Student: The target is an alpha/beta-hydrolase from Sistotremastrum.

Target sequence: MTTTNKTLAGPIGNCCIQGFKHEGTPVGQKIHIGGMDTYISYPPNWSSDGPKKIIFAFPDVFGTFYVNNDLVLDHFAFLGFLVIAPDYFQGDSVTKYVVSEVGTDVVTKPGFDLNTWVAPHIKFAKQAVPIWIKAVRAEFDAPGTQWATIGYCFGAPFVLDLLAEDDAVVAGAFAHPAFLDEDHFRNIKKPLYMAVPDVDELYPAESRHITEEILTKKGHKYVSQIFGAVRHGFSTKANLAVPYERWVKEECARGFEGWLNQFFAT

Starting nanobody, numbered sequentially along its chain: QLQLVESGGGLVQAGGSLRLSCTASGSTRLMGWFRQGPGKEREFVASIGYSGIITYYVDSVKGRFTISRDNAKNTLYLQMNSLKSEDTAVYYCAARPLDSTSNEFHWGKGTRVTVSS

In silico complex, binder last:
Amino acid sequence: MTTTNKTLAGPIGNCCIQGFKHEGTPVGQKIHIGGMDTYISYPPNWSSDGPKKIIFAFPDVFGTFYVNNDLVLDHFAFLGFLVIAPDYFQGDSVTKYVVSEVGTDVVTKPGFDLNTWVAPHIKFAKQAVPIWIKAVRAEFDAPGTQWATIGYCFGAPFVLDLLAEDDAVVAGAFAHPAFLDEDHFRNIKKPLYMAVPDVDELYPAESRHITEEILTKKGHKYVSQIFGAVRHGFSTKANLAVPYERWVKEECARGFEGWLNQFFAT
Amino acid sequence: QLQLVESGGGLVQAGGSLRLSCTASGSTRLMGWFRQGPGKEREFVASIGYSGIITYYVDSVKGRFTISRDNAKNTLYLQMNSLKSEDTAVYYCAARPLDSTSNEFHWGKGTRVTVSS
């Protein structure tokens, strides 16, 4: 008998860099903590005196300091969370190499190879993120502080690692994941919300079924939210001129909010 | 494992000042002071994050007490000014270890502060 640890969400591909650049002005700040530049977005009326709800956020391959991703994080900050996200690409996100951000027609700089680009970054992030989490916790911890986590594509493994290994994190969520295997789901101890497209080369229907079987057998608290007729990246790179795509992006964020609030104590 | 040793308690006249210290046996992320007055439950007084940027105080001590830390010495301080009889309590150092993902505090044995009128 062989125990398998099948890949359920594959490595990144062209779908991860397809989509639309959004307009807006992010309102968070850049800080340096735990060895990485970090985007931090404060909720309205933040003070050092009250209970705090803090989200570790793990961006897709465009990274933080990219308008789409930072605006999503600002949305969660507006809802009352302190949101903090590492630049685990160290200024070398795909934004340096992608020339066109209009739909499915991706143009990259000559010589750019996505699979070659990601390899050192996933290695670095796996080593650096635990150190970064420790540093963020050390700076922002307070007696009443509560922690949660969200992640997008490349960021999904770090969500599941926290749900498996971190006693203080209360719940987490990911959208359109990459780089997951069966053990990521077997090992989590905390509630998980998953938002995924109906068709995704990285995370196909068979993988969704295996995931749900693993979690159901564990008696795990989870939600599997499946959106039809959208692409990998729907939560961050939607075509906002298309009403359905806008609704899906917003509904994904609403689902994450409701999930995290269910597990934060009042 | 993590050990916390308080010092600096004593008898002080109302309106006076006192400085408490707490030395930790290892690195900590969150450190703080709690106190327990006679017949009361332990209550939060103040806390400080690793770099000292984020501090927290209960309303009754704001403006009178100042929390600080020296990470090179693994030492936490509480400067207590304009002391009142209501501040009479055993003061406990509390900390979360730097390496821990738990919200559980580790506690010192306490140091007594008595404010006489």
């Amino acid at each position: 008998m062989t125990t398998t640890n099948k890949t359920l969400a594959g490595p990144i591909g062209n779908c991860c860099i397809q989509g639309f650049k959004h307009e807006g002005t992010p309102v968070g700040q850049k800080i340096h903590i735990g060895g990485m530049d970090t985007y931090i977005s404060y909720p309205p009326n933040w003070s050092s005196d009250g209970p705090k709800k803090i989200i570790f956020a793990f961006p897709d391959v465009f990274g933080t300091f990219y308008v789409n991703n930072d605006l999503v994080l600002d949305h969660f900050a507006f809802l009352g969370f302190l949101v903090i996200a590492p630049d685990y690409f160290q200024g070398d996100s795909v934004t340096k190499y992608v020339v066109s951000e209009v739909g499915t027609d991706v143009v990259t700089k000559p010589g750019f190879d996505l699979n070659t680009w990601v390899a050192p970054h996933i290695k670095f992030a796996k080593q650096a993120v635990p150190i970064w989490i420790k540093a963020v916790r050390a700076e922002f911890d307070a007696p009443g502080t509560q922690w949660a986590t969200i992640g997008y594509c490349f960021g999904a493994p770090f969500v599941l690692d926290l749900l498996a290994e971190d006693d203080a994190v209360v719940a987490g969520a990911f959208a359109h994941p990459a780089f997951l295997d069966e053990d990521h789901f077997r090992n989590i101890k905390k509630p998980l919300y998953m938002a995924v497209p109906d068709v995704d080369e990285l995370y196909p229907a068979e993988s969704r079924h295996i995931t749900e079987e693993i979690l159901t057998k564990k008696g795990h608290k989870y939600v599997s939210q499946i959106f039809g007729a959208v692409r990998h990246g729907f939560s961050t790179k939607a075509n906002l001129a298309v009403p359905y795509e806008r609704w899906v992006k917003e509904e994904c964020a609403r689902g994450f909010e409701g999930w995290l609030n269910q597990f934060f104590a009042t | 494992q993590l050990q916390l040793v308080e010092s600096g308690g004593g008898l002080v006249q109302a309106g006076g000042s006192l400085r408490l210290s707490c030395t930790a046996s290892g690195s900590t992320r969150l450190m703080g002071w709690f106190r327990q007055g006679p017949g009361k439950e332990r209550e939060f007084v103040a806390s400080i994050g690793y770099s000292g940027i984020i501090t927290y105080y209960v309303d009754s001590v704001k403006g009178r007490f100042t929390i600080s830390r020296d990470n090179a010495k693994n030492t936490l301080y509480l400067q207590m000014n304009s002391l009142k009889s209501e501040d009479t309590a055993v003061y406990y150092c509390a900390a979360r270890p730097l390496d821990s993902t738990s919200n559980e505090f580790h506690w010192g044995k306490g140091t007594r502060v008595t404010v006489s009128s």

Tutor: Every structure and every change in binding here is a prediction, not a measurement.

Student: The first step makes the binder swaps R29→K + F105→D. What happens?

Tutor: They are predicted to improve binding greatly. K29 keeps the salt bridge to target D141 and, in this pose, avoids the arginine's close approach to the positive target R137. D105 rests against target P143 as phenylalanine does, and adds a hydrogen bond to the backbone of target G144. The binder also shifts, giving its L30 a backbone hydrogen bond with target A138. Either swap could be responsible, and both enter the running best.

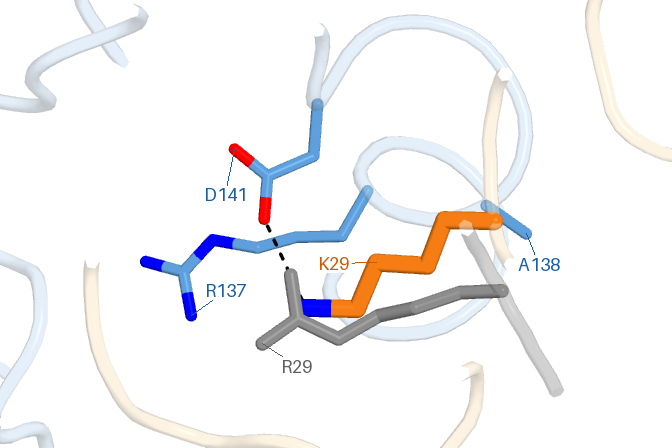
R29→K beside target R137, A138 and D141, with the old side chain gray, the new one orange and target residues blue. The close-ups each come from a single predicted structure, whose polar contacts are dashed; the discussion ignores those that don't recur across predictions.

Student: What about L30→I + R96→L + N103→M?

Tutor: That is predicted to impair binding severely, and the variant cannot be placed reliably on the target. In the running best, R96 forms a salt bridge with target D141 and N103 hydrogen-bonds to the backbone of target A168. Hydrophobic replacements plausibly forfeit these polar links.

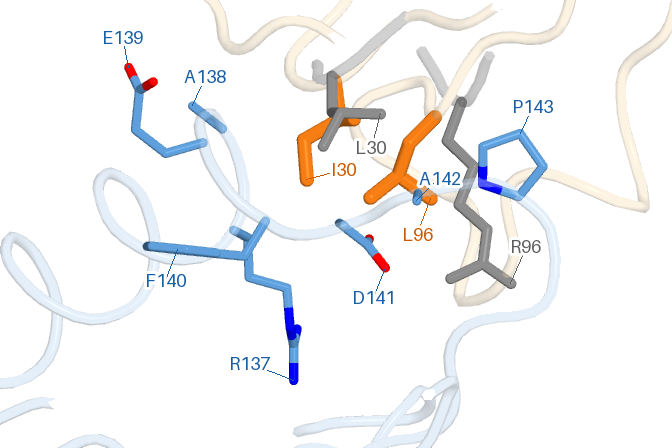
L30→I + R96→L near target R137 through P143.

Student: And Y50→M + R96→K + D105→Y?

Tutor: Binding is predicted to be heavily impaired, with no dependable pose. Lysine keeps the charge at 96, but may not reproduce arginine's simultaneous hold on target D141 and the T145 backbone. The binder's contacts from 50 and 105 are also at risk, so the cause stays open.

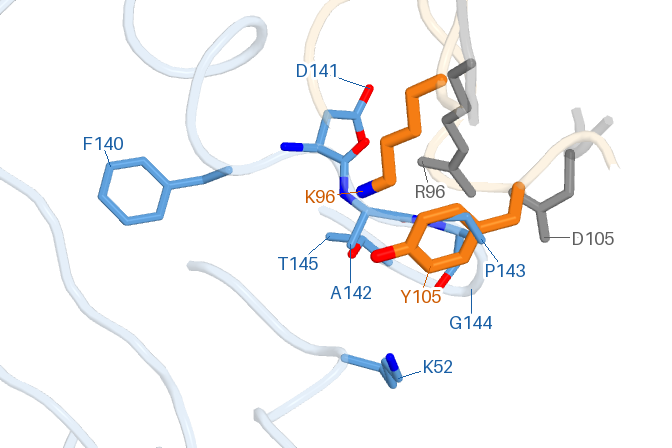
R96→K + D105→Y near target F140 through T145.

Student: How does L98→V + S102→E fare?

Tutor: This step is predicted to impair binding sharply and leaves the pose uncertain. Binder L98 only grazes target A138, as S102 does target A168, so their contacts don't explain a loss this large.

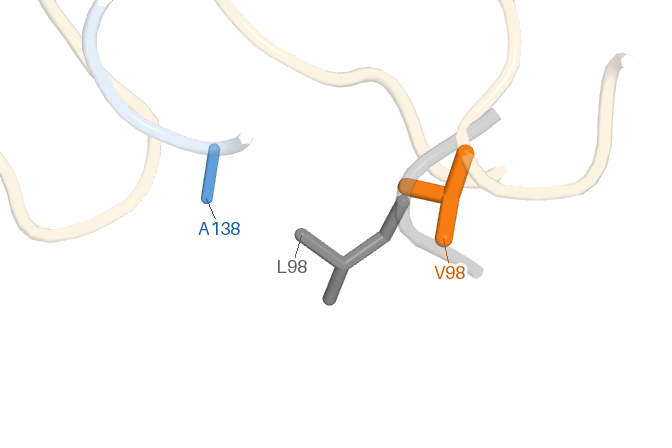
L98→V beside target A138.

Student: What comes of G49→P + N103→D?

Tutor: A large predicted impairment, again without a trustworthy pose. Binder G49 brushes target A138 and E139, and proline might distort the backbone that neighboring Y50 uses to bond with them. Aspartate also puts a charge where N103 meets target A168.

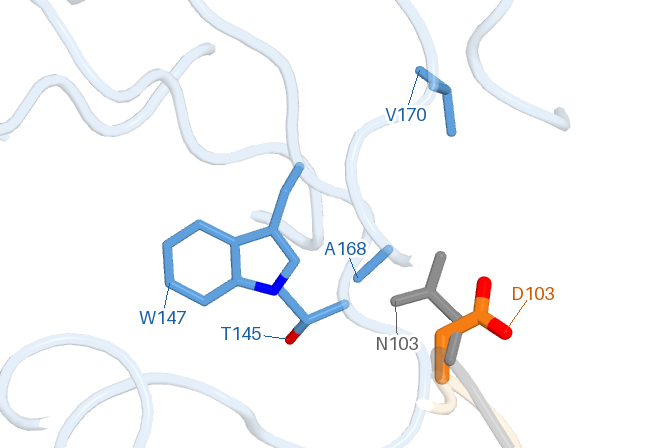
N103→D near target T145, W147, A168 and V170.

Student: Next is K29→G + I54→T + D105→Y.

Tutor: Together they are predicted to impair binding greatly, and no clear pose emerges. Glycine cannot make K29's salt bridge to target D141, threonine offers less hydrophobic surface to target F140, and tyrosine replaces the aspartate that bonds to target G144. Any of these could contribute.

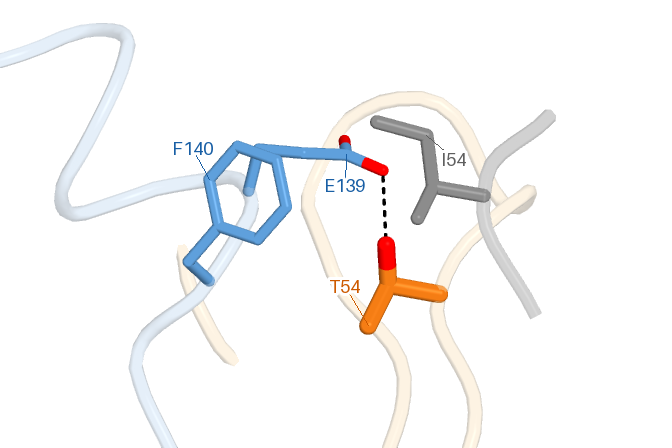
I54→T beside target E139 and F140.

Student: What does L30→G + D105→Y do?

Tutor: It too is predicted to impair binding severely, with the binder's placement unresolved. Binder L30 lies against target E139, F140 and A142, and glycine has no side chain to fill that space. Its effect can't be separated from the tyrosine's.

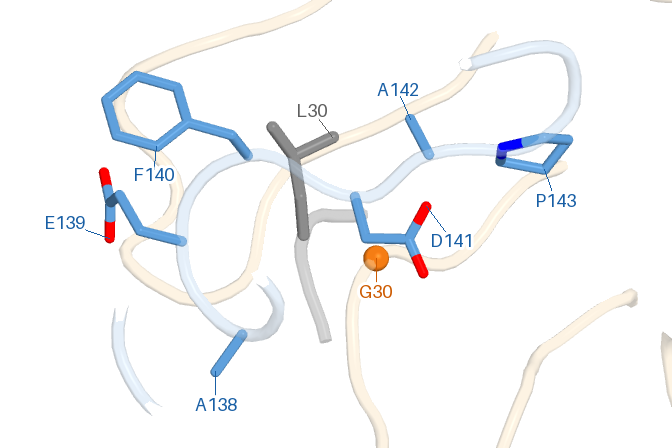
L30→G near target A138 through P143.

Student: And L30→R + Y50→F?

Tutor: This pair is predicted to improve binding and joins the running best. R30 keeps leucine's packing and backbone bond, and adds a hydrogen bond to the backbone of target E139. Arginine seems to suit the site because its long stem can pack while its tip donates hydrogen bonds. F50 keeps its packing and backbone bond with target A138, though the bond to E139 goes. Elsewhere, binder F44 gains contact with target S48 and D49, and binder Y56 with target G50, while binder F34 leaves target P143.

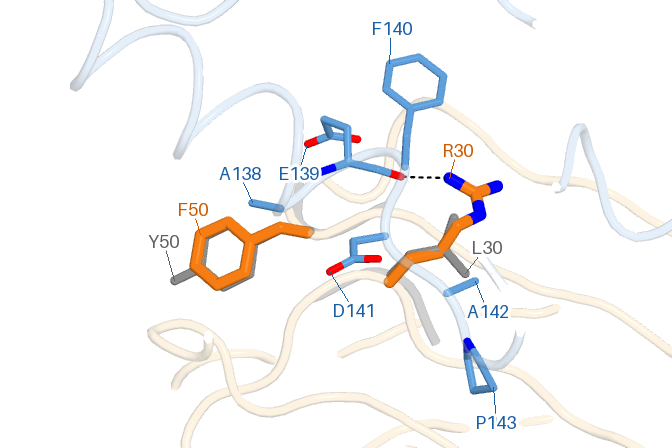
L30→R + Y50→F near target A138 through P143.

Student: What happens with R30→L + S102→G?

Tutor: These swaps are predicted to impair binding. Leucine still packs, but the bond to the target E139 backbone disappears, along with the contacts just gained by binder F44 and Y56. Position 102 goes from no lasting contact to skimming target D167 and A168. Since F50 is still present, this suggests that arginine matters in the previous gain, although G102 clouds the comparison. R30 stays.

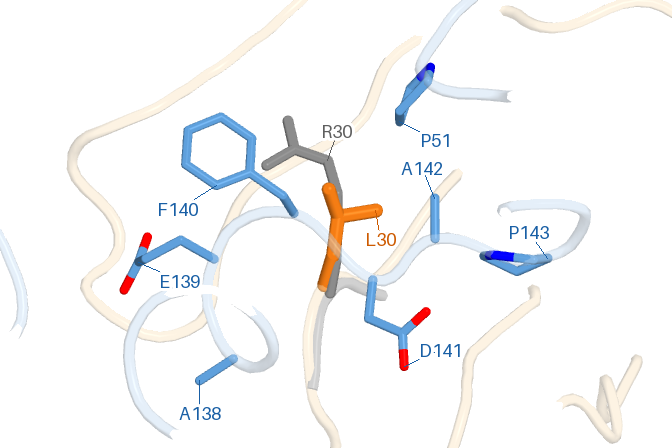
R30→L near target P51 and A138 through P143.

Student: How about R30→G + D105→Y?

Tutor: Predicted binding is greatly impaired, and there is no reliable pose to inspect. Glycine removes the side chain that spans target E139, F140 and A142, while tyrosine probably disturbs the bond to target G144.

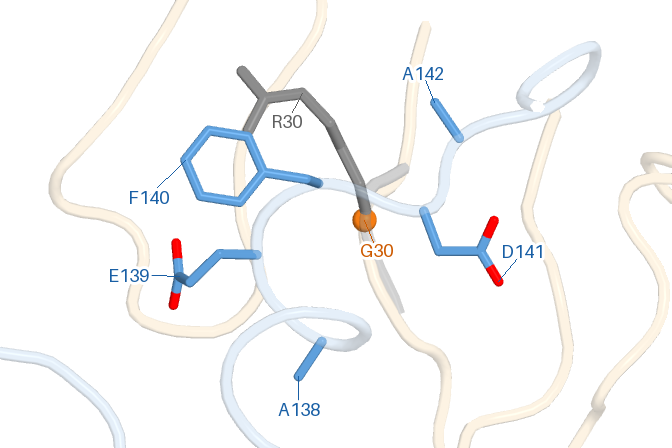
R30→G near target A138 through A142.

Student: Then K29→G + F50→W + I54→T?

Tutor: The three are predicted to impair binding strongly, though the binder still finds a pose. G29 loses the salt bridge to target D141 and keeps only a glancing contact with A138, and binder A94 comes off target P143. Yet W50 holds on to target A138, and binder W50, T54 and I53 all gain hydrogen bonds to target E139. Extra bonds there apparently cannot make up for what is lost.

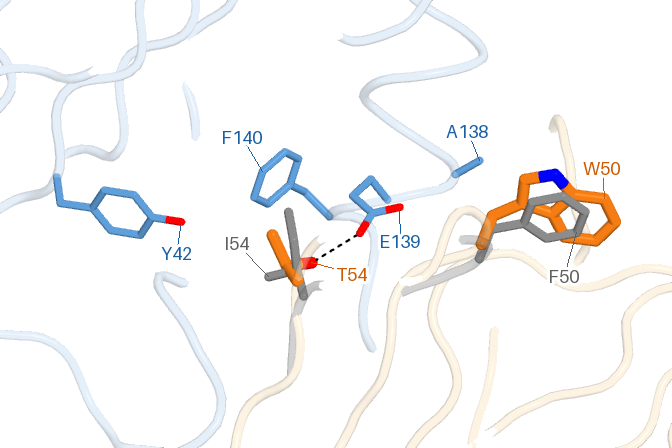
F50→W + I54→T near target Y42, A138, E139 and F140.

Student: What is the result of F50→W + D105→Y?

Tutor: A severe predicted impairment, with no settled pose. In the previous step, W50 can keep phenylalanine's contacts with target A138, so suspicion falls more on replacing D105 beside target P143 and G144. That remains an inference, since neither swap is made alone.

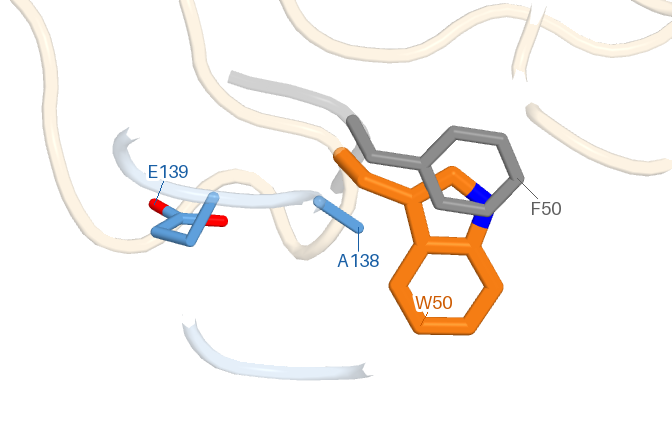
F50→W beside target A138 and E139.

Student: And K29→Y + G49→N + F50→W?

Tutor: This combination is predicted to impair binding greatly, leaving the new contacts unknown. Tyrosine lacks the charge that pairs K29 with target D141. All three swaps also add bulk around target A138, which may crowd the close approach of the two backbones.

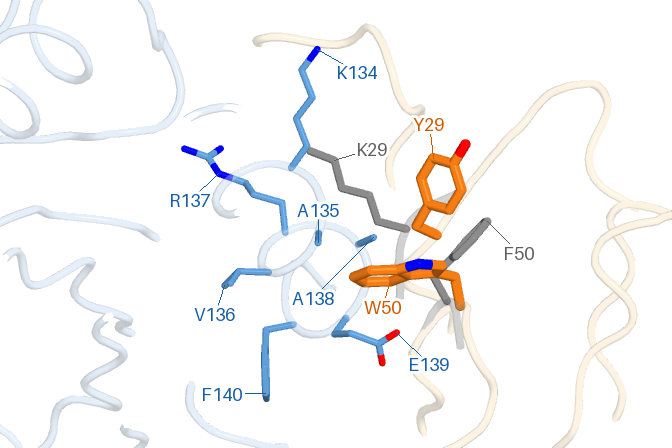
K29→Y + F50→W near target K134 through F140.

Student: What does P97→I + E104→K bring?

Tutor: Predicted binding is essentially unchanged, so the running best stands. Neither position has a lasting target contact before or after, which may be why even a charge reversal is tolerated. Binder T101 gains packing against target A168 without evident benefit.

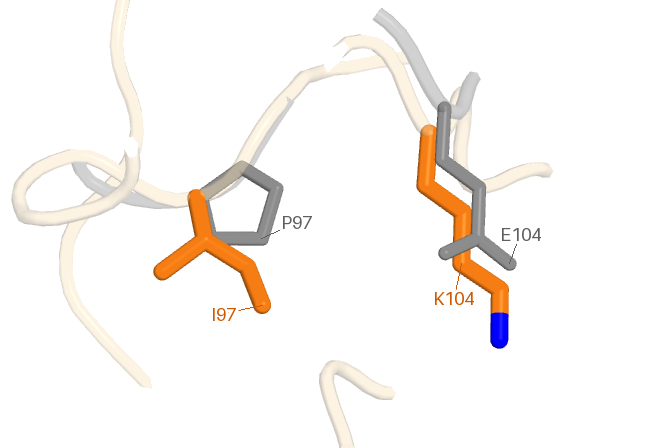
P97→I + E104→K on the binder, with no target residue near enough to draw.

Student: How does R96→Y + T101→N turn out?

Tutor: It is predicted to impair binding by a wide margin. Y96 lies along target D141, A142 and P143 and hydrogen-bonds to the A142 and G144 backbones, while N101 gains a backbone bond with target A168. But R96's salt bridge to target D141 and its bond to target T145 are gone. A likely reading is that neutral contacts substitute poorly for that charge pair.

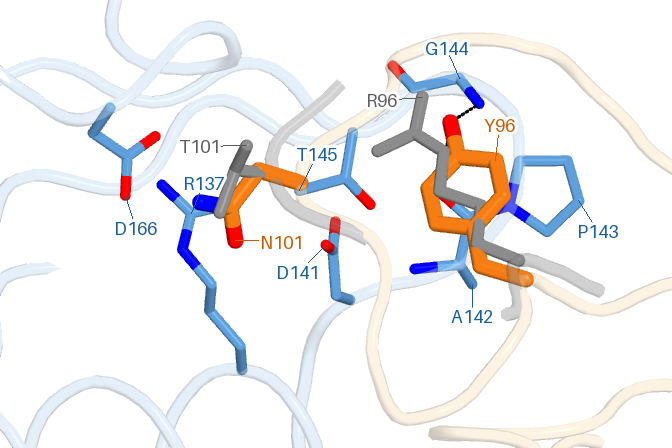
R96→Y + T101→N near target R137, D141 through T145, and D166.

Student: What about S51→D + D105→H?

Tutor: These are predicted to impair binding heavily, and no credible pose results. Binder S51 hydrogen-bonds to target E139, so aspartate would replace a hydroxyl donor with a charge that repels the glutamate. Histidine may also fail to reproduce D105's bond to target G144.

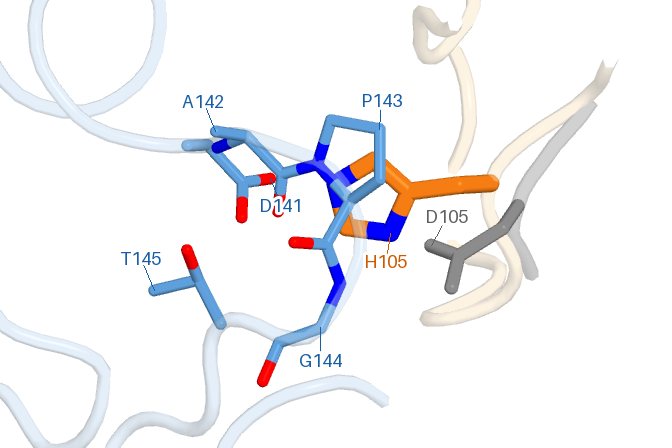
D105→H near target D141 through T145.

Student: And I53→R + Y56→E + P97→I?

Tutor: This step is predicted to improve binding, and all three swaps enter the running best. The contacts don't explain the gain. Binder Y56 hydrogen-bonds to target Y42 and touches target W46, G50 and P51, whereas E56 keeps only the W46 contact. Binder F44 also loses target D49, and neither 53 nor 97 steadily touches the target before or after.

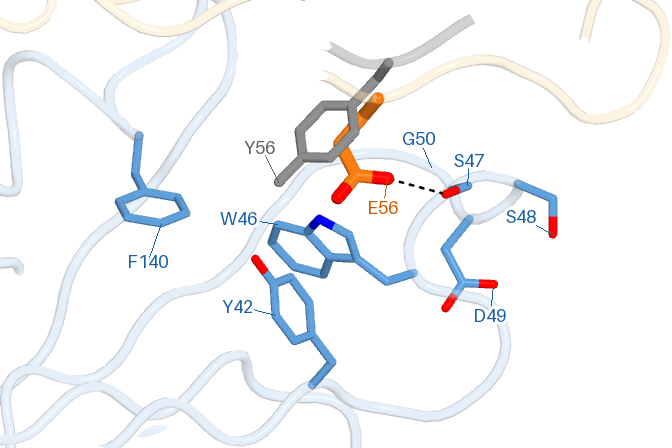
Y56→E near target Y42, W46 through G50, and F140.

Student: Which design is best overall?

Tutor: The one carrying R29→K + L30→R + Y50→F + I53→R + Y56→E + P97→I + F105→D. Together these are predicted to improve binding greatly over the start, and the interface is modelled with confidence.

Final sequence: QLQLVESGGGLVQAGGSLRLSCTASGSTKRMGWFRQGPGKEREFVASIGFSGRITEYVDSVKGRFTISRDNAKNTLYLQMNSLKSEDTAVYYCAARILDSTSNEDHWGKGTRVTVSS

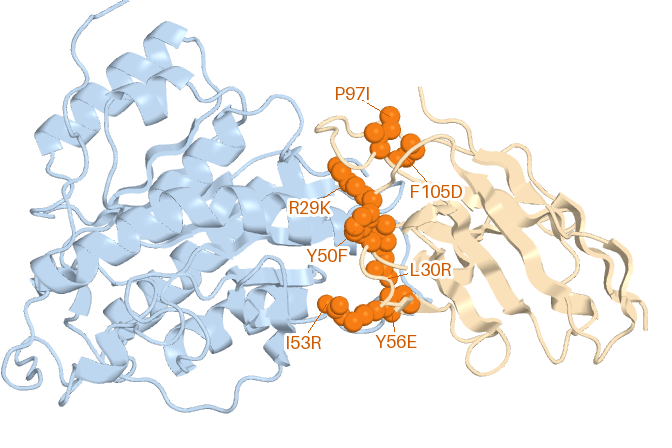
The whole final complex, with the target pale blue, the binder pale orange and side chains that differ from the start as orange spheres.

Student: So what does this target want from a binder?

Tutor: The predictions favor a grip on target R137 through T145, where a helix runs into a loop and offers both acidic side chains and accessible backbone. Target D141 is best served by positive partners, lysine at binder 29 and arginine at 96. Arginine at 30 combines packing with a bond to the target E139 backbone, and aspartate at 105 sits against target P143 while bonding to G144. Around the helix end, the favored binder has phenylalanine at 50 against target A138, a small hydrogen-bond donor at 51 for target E139, and hydrophobic isoleucine at 54 against target F140. Binder R53, E56 and I97 are favored as a group, for no clear structural reason.

The predictions disfavor designs that remove the charge at 29 or 96, shrink 30 to glycine, replace G49, put an acid at 51, or trade D105 for tyrosine or histidine. All of these swaps come in combinations, so each individual preference is inferred. Above all, the predictions favor keeping both salt bridges to target D141 over exchanging one for extra neutral contacts.